Interviewer: The target is bacterial citrate lyase acyl carrier protein: MNIKKQAISGTLLSNDCLVAIEPGDGDIEIQIESIVKDAFGDQIEKAIREKLSEMNIVSCRVKIEDKGALDCTIKARVEVAVNRSYE

The starting nanobody, numbered sequentially along its chain, is: QVQLVEYGGGSVQAGGYLRLSCVASGSISRFDILGWYRQAPGKERELVASIYRSGRTDYADSVKGRFTISRDNAKNTVYLQMNSLKPEDTAVYYCAALKVTKNFTRYWGQGTQVTVSS

Backbone model:
Amino acid sequence: MNIKKQAISGTLLSNDCLVAIEPGDGDIEIQIESIVKDAFGDQIEKAIREKLSEMNIVSCRVKIEDKGALDCTIKARVEVAVNRSYE
Amino acid sequence: QVQLVEYGGGSVQAGGYLRLSCVASGSISRFDILGWYRQAPGKERELVASIYRSGRTDYADSVKGRFTISRDNAKNTVYLQMNSLKPEDTAVYYCAALKVTKNFTRYWGQGTQVTVSS
Repeated sequence: MNIKKQAISGTLLSNDCLVAIEPGDGDIEIQIESIVKDAFGDQIEKAIREKLSEMNIVSCRVKIEDKGALDCTIKARVEVAVNRSYE
Repeated sequence: QVQLVEYGGGSVQAGGYLRLSCVASGSISRFDILGWYRQAPGKERELVASIYRSGRTDYADSVKGRFTISRDNAKNTVYLQMNSLKPEDTAVYYCAALKVTKNFTRYWGQGTQVTVSS
């Protein structure tokens, strides 16, 4: 499946994250803004990449602004953003 | 470059109401998310309310049921109706706009003071 257009999901409320996705150039690029980036940036990136892999996405640009979201929340926001990018 | 200017701040008694407005120098219909943030002295800036291009809204738990965000695209204005105000709502309120582009661009207003006295 290929990302067709820009889409967003989530919120910037506490314990949530805002995820934006757009078409890529043949790879996956991830930009992370997080209040816990120094401690959890690698875990956030891993969660995003795991969900994208699960959905068979091999090319996109992702930006996430994280306000302390759990990994399951991050994955859910990524999935919704991907689904919205097909509409 | 877009400029956002907040209006409508002031002092009110607890239980009162205020309506904030945020006027943009350009079309607000181009932004994906418009929102109101607030910052009390000594605290971090926190999101209060958001309105999406689709018309969906989200609110912080602390203001849900009391505050309402809305917009008027023809006037390039975003509103925050604040009812049942509490002293805890005292803060500088900032308007913000997010445009989803290659680098995700956010614009901020300069803020308007809201003071709620008991």

All structures and binding effects here come from computer models, not measurements.

What does R56Q do in the binder's CDR2?

Designer: The modelled interaction is essentially unchanged. Arg56 has no stable partner on the target, and Gln56 only grazes Arg84 in a target helix. Removing the binder's positive charge here brings no apparent gain, so the starting design remains the baseline.

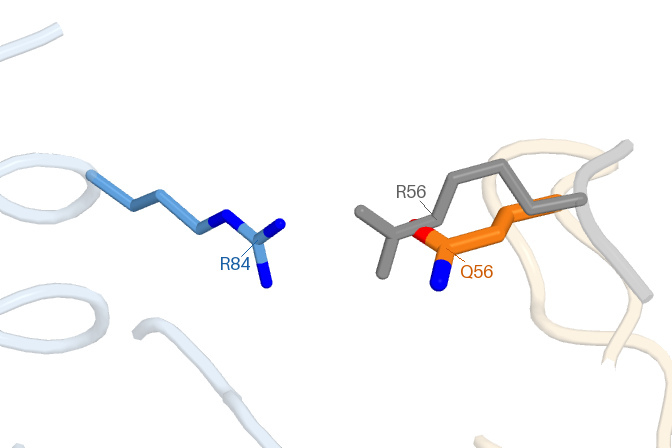
R56Q is shown with target Arg84, with the old side chain gray, the new one orange and the target blue. The close-ups each come from a single predicted structure, whose polar contacts are dashed; the text goes by what most predictions agree on, which may be fewer bonds.

Interviewer: What about R56W/L98F/V100S, which extends into CDR3?

Designer: The modelled interaction gets weaker. In the baseline, binder Val100 rests against target Gln6 and Ile8, while binder Leu98 brushes target Leu18. Serine may give up useful nonpolar contact, and the two new rings may be hard to accommodate. The variant has no reliable placement, however, and no single swap can be blamed.

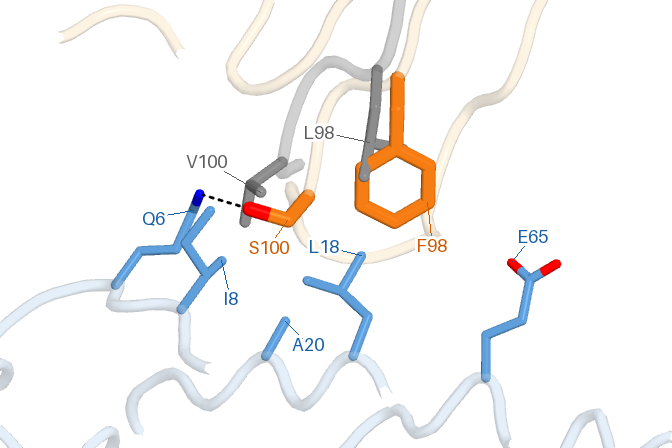
V100S and L98F are shown with target Gln6, Ile8 and Leu18.

Interviewer: How does D32M/Y52Q/R56Y/T101Y fare?

Designer: It is computed to be unfavorable. Binder Tyr52 in CDR2 normally hydrogen-bonds to the backbone of target Gly10. Binder Asp32 in CDR1 skims target Ile8, and binder Thr101 skims target Gln6 and Glu22. The shorter glutamine might miss that hydrogen bond, but the new contacts are uncertain.

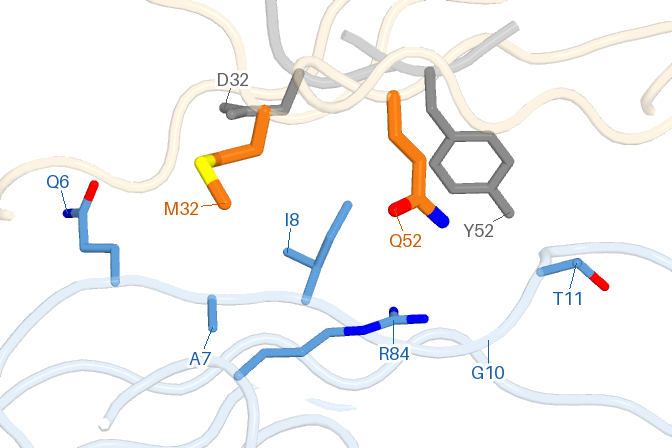
Y52Q and D32M appear with target Ile8, Gly10 and Thr11.

Interviewer: And D32R/I33T/Y59F/R106Q?

Designer: This set weakens the modelled interaction. Binder Ile33 lies against target Ile8 and Leu18, and binder Arg106 forms a salt bridge with target Glu65, whereas binder positions 32 and 59 make only marginal contact. Threonine offers less hydrophobic surface, which could matter, though without a dependable structure that is an inference.

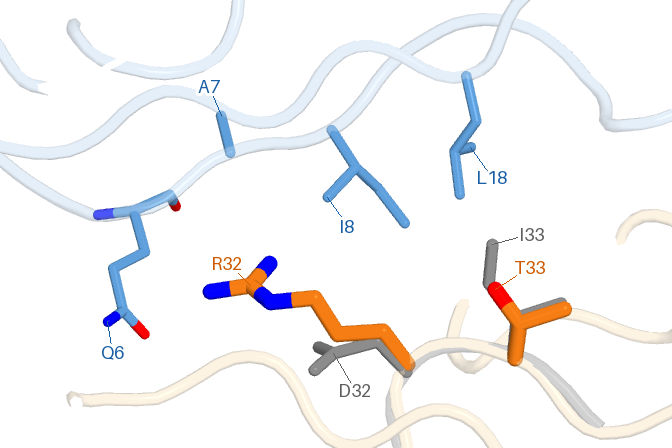
D32R and I33T are overlaid on the baseline pose beside target Ile8 and Leu18.

Interviewer: What happens with F104V alone?

Designer: The swap is computed to be unfavorable. Phe104, in the binder's CDR3, sits against Ala20 and Lys63 on the target's strands, and the valine variant cannot be placed with confidence. Both side chains are hydrophobic, so the ring's reach and broad face probably matter.

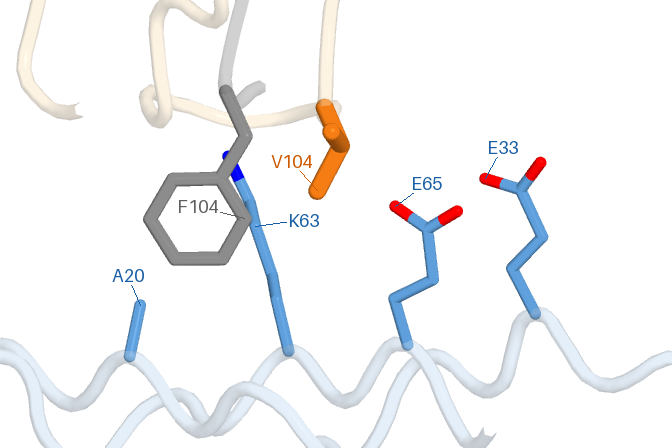
F104V is shown with target Ala20, Lys63 and Glu65.

Interviewer: What comes of D32E/Y52F/Y59P?

Designer: The modelled interaction gets weaker, so the starting design is still the baseline. Phenylalanine lacks the hydroxyl that binder Tyr52 probably uses to bond with target Gly10. Proline could also distort the binder's backbone where Tyr59 lightly meets target Leu13. The variant's pose is too uncertain to confirm either idea.

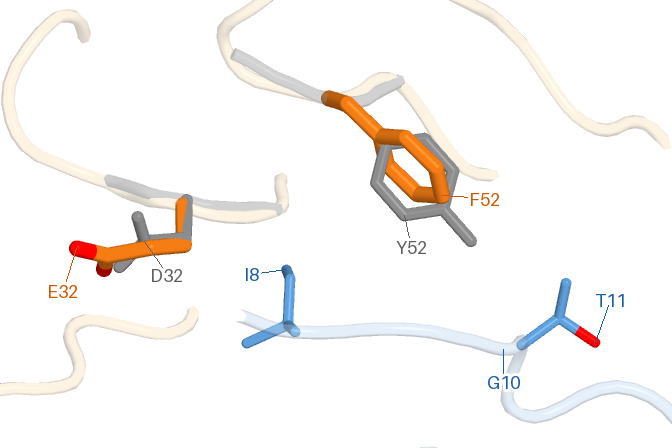
Y52F and D32E are overlaid on the baseline pose near target Ile8, Gly10 and Thr11.

Interviewer: What about T101V/N103L/F104W, all in CDR3?

Designer: The modelled interaction gets stronger, and this variant becomes the baseline. Binder Asn103 only grazes target Lys63, but Leu103 nestles against target Ala20, Ile21, Glu22, Arg61, Val62 and Lys63, with a backbone hydrogen bond to Glu22. Binder Trp104 keeps phenylalanine's partners and adds target Leu18, Val19, Ile64 and Glu65. Large hydrophobic groups plausibly suit these strands because even the charged residues offer nonpolar stems.

Binder Val101 just brushes target Gln6. Elsewhere, binder Asp58 gains contact with target Leu13 and binder Lys102 gains a backbone hydrogen bond to Gln6, while binder Ile33 loses its packing. The credit belongs to the three swaps together.

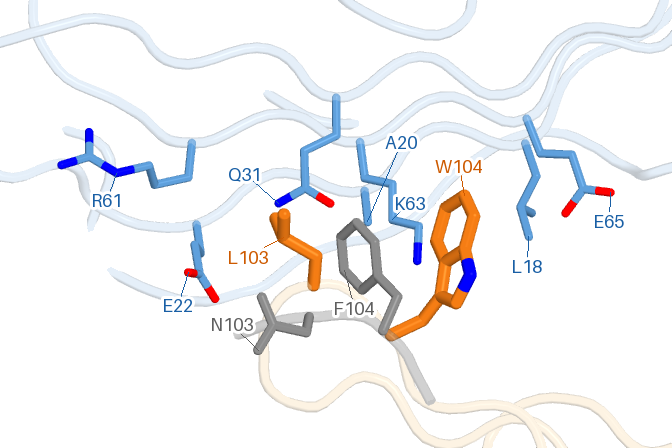
F104W and N103L appear with target Leu18, Ala20, Glu22, Arg61, Lys63 and Glu65.

Interviewer: How does Y52G/D58R/K102Y/R106Y compare with that baseline?

Designer: It is computed to be strongly unfavorable. It replaces the binder residues that pack against target Leu13, hydrogen-bond to target Gln6 and pair with target Glu65. It also strips away Tyr52, by now only loosely touching target Gly10 and Thr11. With no trustworthy pose, these effects cannot be separated.

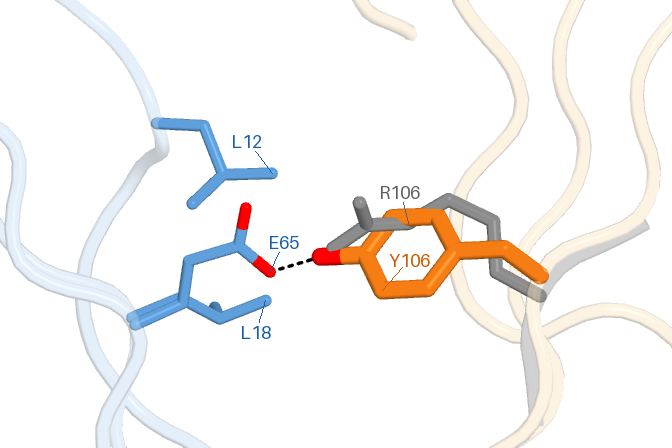
R106Y is shown with target Leu12, Leu18 and Glu65.

Interviewer: And R106I by itself?

Designer: This swap is computed to be favorable and joins the baseline. The binder loses its salt bridge to target Glu65, Ile106 finds no consistent partner, and binder Asp58 loses its packing against target Leu13. The contacts do not explain the gain. In general, though, an exposed salt bridge can be worth little, because both charges already interact well with water.

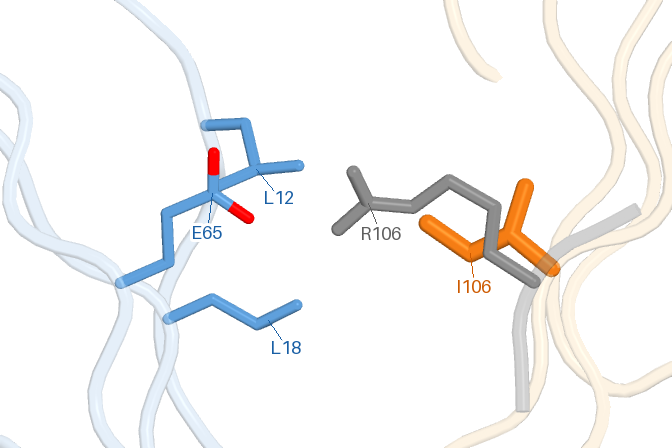
R106I is shown with target Leu12, Leu18 and Glu65.

Interviewer: What does V101T, restoring the original residue, do?

Designer: The modelled interaction gets much weaker, so valine stays. Binder Val101 only skims target Gln6, and the threonine variant has no reliable pose. So slight a contact does not explain so large a loss. Exchanging a methyl for a hydroxyl might affect the shape of CDR3 in this particular sequence.

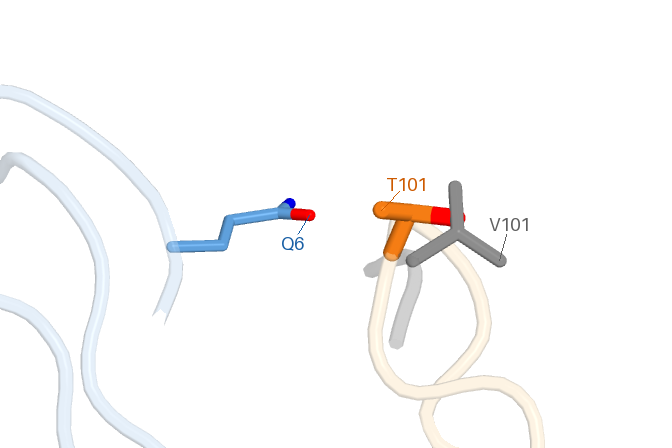
V101T appears beside target Gln6.

Interviewer: What is the result of Y52T/L98I/K102H?

Designer: Together they strengthen the modelled interaction, and all three carry forward. Binder Thr52 gives up tyrosine's faint contacts, Ile98 grazes target Ile8 and Leu18 as leucine does, and binder His102 keeps the backbone hydrogen bond to target Gln6. Binder Asp58 now rests against target Thr11. A small repositioning may help, but no one swap stands out.

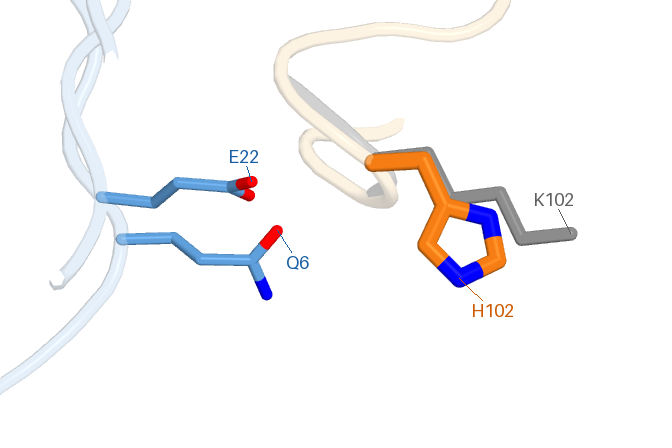
K102H is shown with target Gln6 and Glu22.

Interviewer: How about L103I?

Designer: It is computed to be highly unfavorable. Binder Leu103 spans two target strands, at residues 20 to 22 and 61 to 63, while the isoleucine variant finds no convincing placement. Isoleucine has the same size but branches closer to the backbone, which suggests that this site depends on shape as well as hydrophobicity.

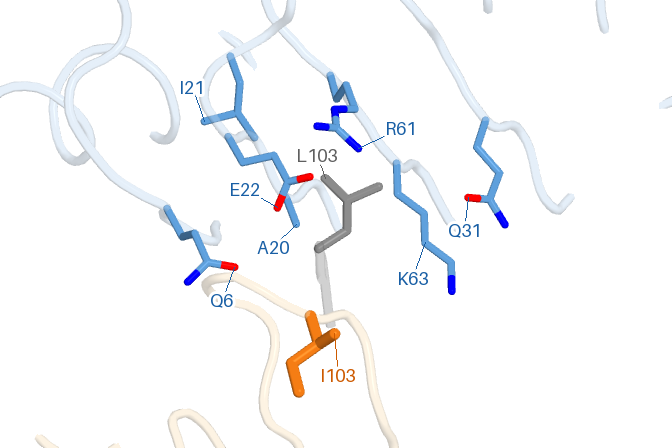
L103I is overlaid on the baseline pose among target Ala20, Ile21, Glu22, Arg61 and Lys63.

Interviewer: What happens with R56W/L103N/W104K?

Designer: The modelled interaction becomes far weaker. Binder Arg56 has no lasting contact to lose, but Leu103 and Trp104 cover much of the target's strand surface. Asparagine and lysine probably replace that nonpolar cover poorly, and lysine could be repelled by target Lys63. Their actual positions are unresolved.

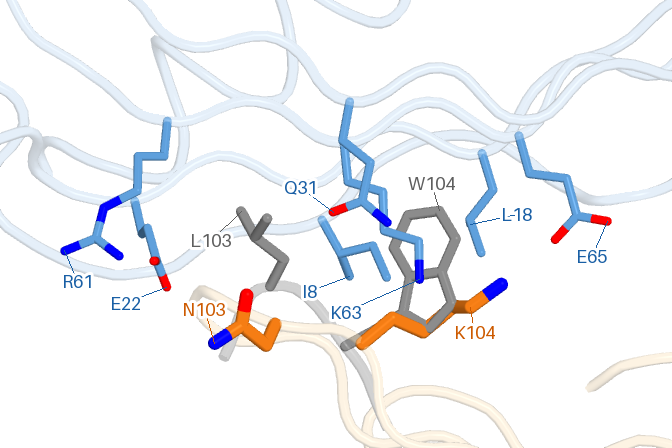
W104K and L103N are overlaid on the baseline pose near target Leu18, Glu22, Lys63 and Glu65.

Interviewer: And D32I/V100L/V101T/T105I?

Designer: The combination is computed to be favorable and becomes the baseline. Binder Ile32 packs against target Ile8, where Asp32 has no stable contact. Binder Leu100 keeps valine's contacts with target Gln6, Ala7 and Ile8 and adds a backbone hydrogen bond to Gln6. Better hydrophobic cover around Ile8 is a plausible reason, though neither swap is isolated.

Binder position 105 has no steady partner before or after, and Thr101 still only brushes target Gln6. V101T is very costly alone in an earlier baseline, so here its cost is either outweighed or changed by its surroundings.

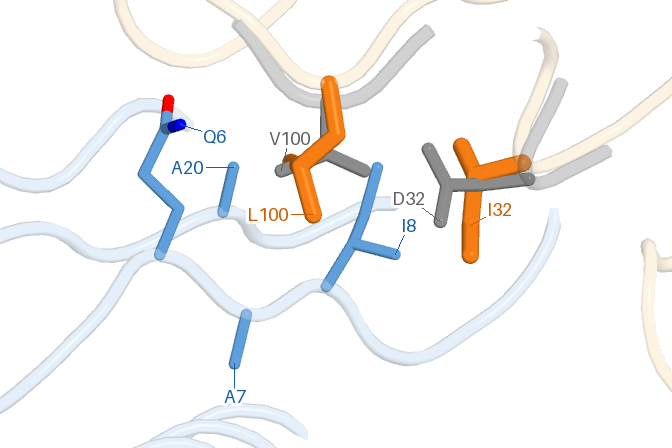
V100L and D32I appear with target Gln6, Ala7 and Ile8.

Interviewer: What does I98L/L100V/L103G/W104F give?

Designer: A much weaker modelled interaction. Glycine removes the binder's Leu103 side chain and makes the loop more flexible, while phenylalanine shrinks the ring lying across the target's strands. Valine at binder position 100 might also forfeit the hydrogen bond to target Gln6, whereas position 98 has little contact at stake. These remain inferences, since no clear pose emerges.

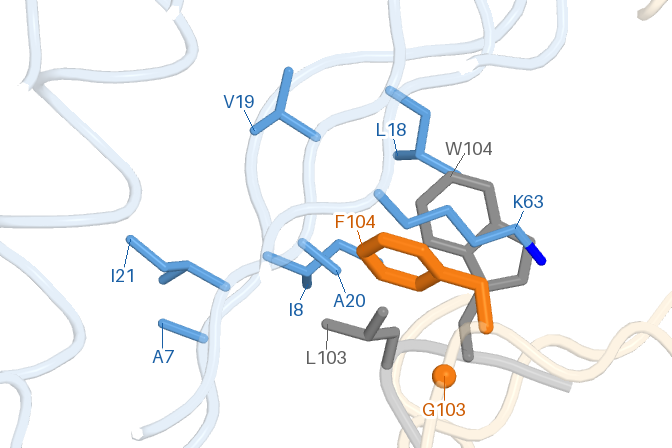
W104F and L103G are overlaid on the baseline pose beside target Leu18, Ala20 and Lys63.

Interviewer: How does I32N/L100I/L103D/W104F fare?

Designer: It is computed to be markedly unfavorable, and the baseline holds. Asparagine puts a polar group where binder Ile32 meets target Ile8. Aspartate puts a charge where binder Leu103 packs, near the likewise negative target Glu22. Altered branching at binder position 100 and a smaller ring at 104 may add to the loss, but the new geometry is uncertain.

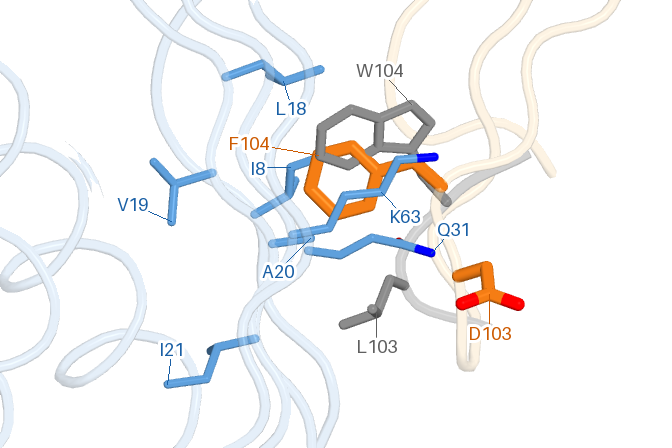
W104F and L103D are overlaid on the baseline pose near target Leu18, Ala20, Ile21 and Lys63.

Interviewer: Which design comes out best overall?

Designer: The one carrying D32I/Y52T/L98I/V100L/K102H/N103L/F104W/T105I/R106I. Its modelled interaction is far stronger than the starting design's, and its interface is predicted with confidence.

Its sequence is: QVQLVEYGGGSVQAGGYLRLSCVASGSISRFIILGWYRQAPGKERELVASITRSGRTDYADSVKGRFTISRDNAKNTVYLQMNSLKPEDTAVYYCAAIKLTHLWIIYWGQGTQVTVSS

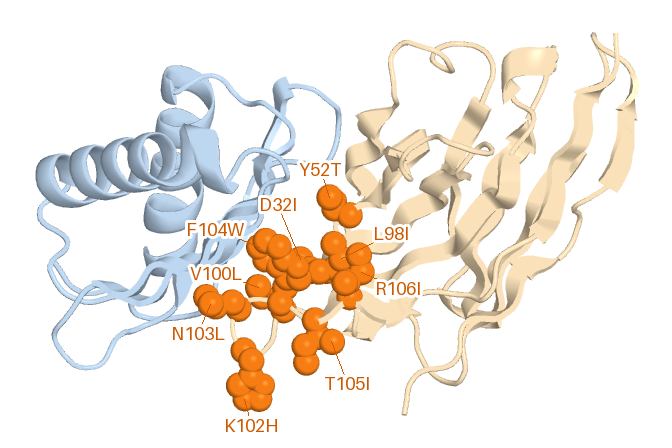
The whole final complex shows the target in pale blue and the binder in pale orange, with side chains that differ from the start as orange spheres.

Interviewer: What does this target want from a binder?

Designer: The predictions favor a hydrophobic CDR3 laid across the target's strands. At its center, binder Leu103 covers target residues 20 to 22 and 61 to 63, and the broad ring of binder Trp104 covers 18 to 20 and 63 to 65. Aliphatic side chains at binder positions 32 and 100 cover target Ile8. Backbone hydrogen bonds link binder Leu100 and His102 to target Gln6, and binder Leu103 to target Glu22. Along a target loop, the binder's framework Leu47 meets Leu12 and Leu13, and its Asp58 meets Thr11.

The predictions argue against isoleucine at binder position 103 and valine at 104. Glycine or polar residues at 103, and lysine at 104, also look unfavorable, though they appear only alongside other swaps. The salt bridge to target Glu65 is dispensable, with isoleucine favored over arginine at binder position 106. Binder Arg56 ends up near the like-charged target Arg84, yet neutralizing it in the starting design brings no computed gain. Binder position 101 calls for care, because it can change the predicted binding sharply while hardly touching the target.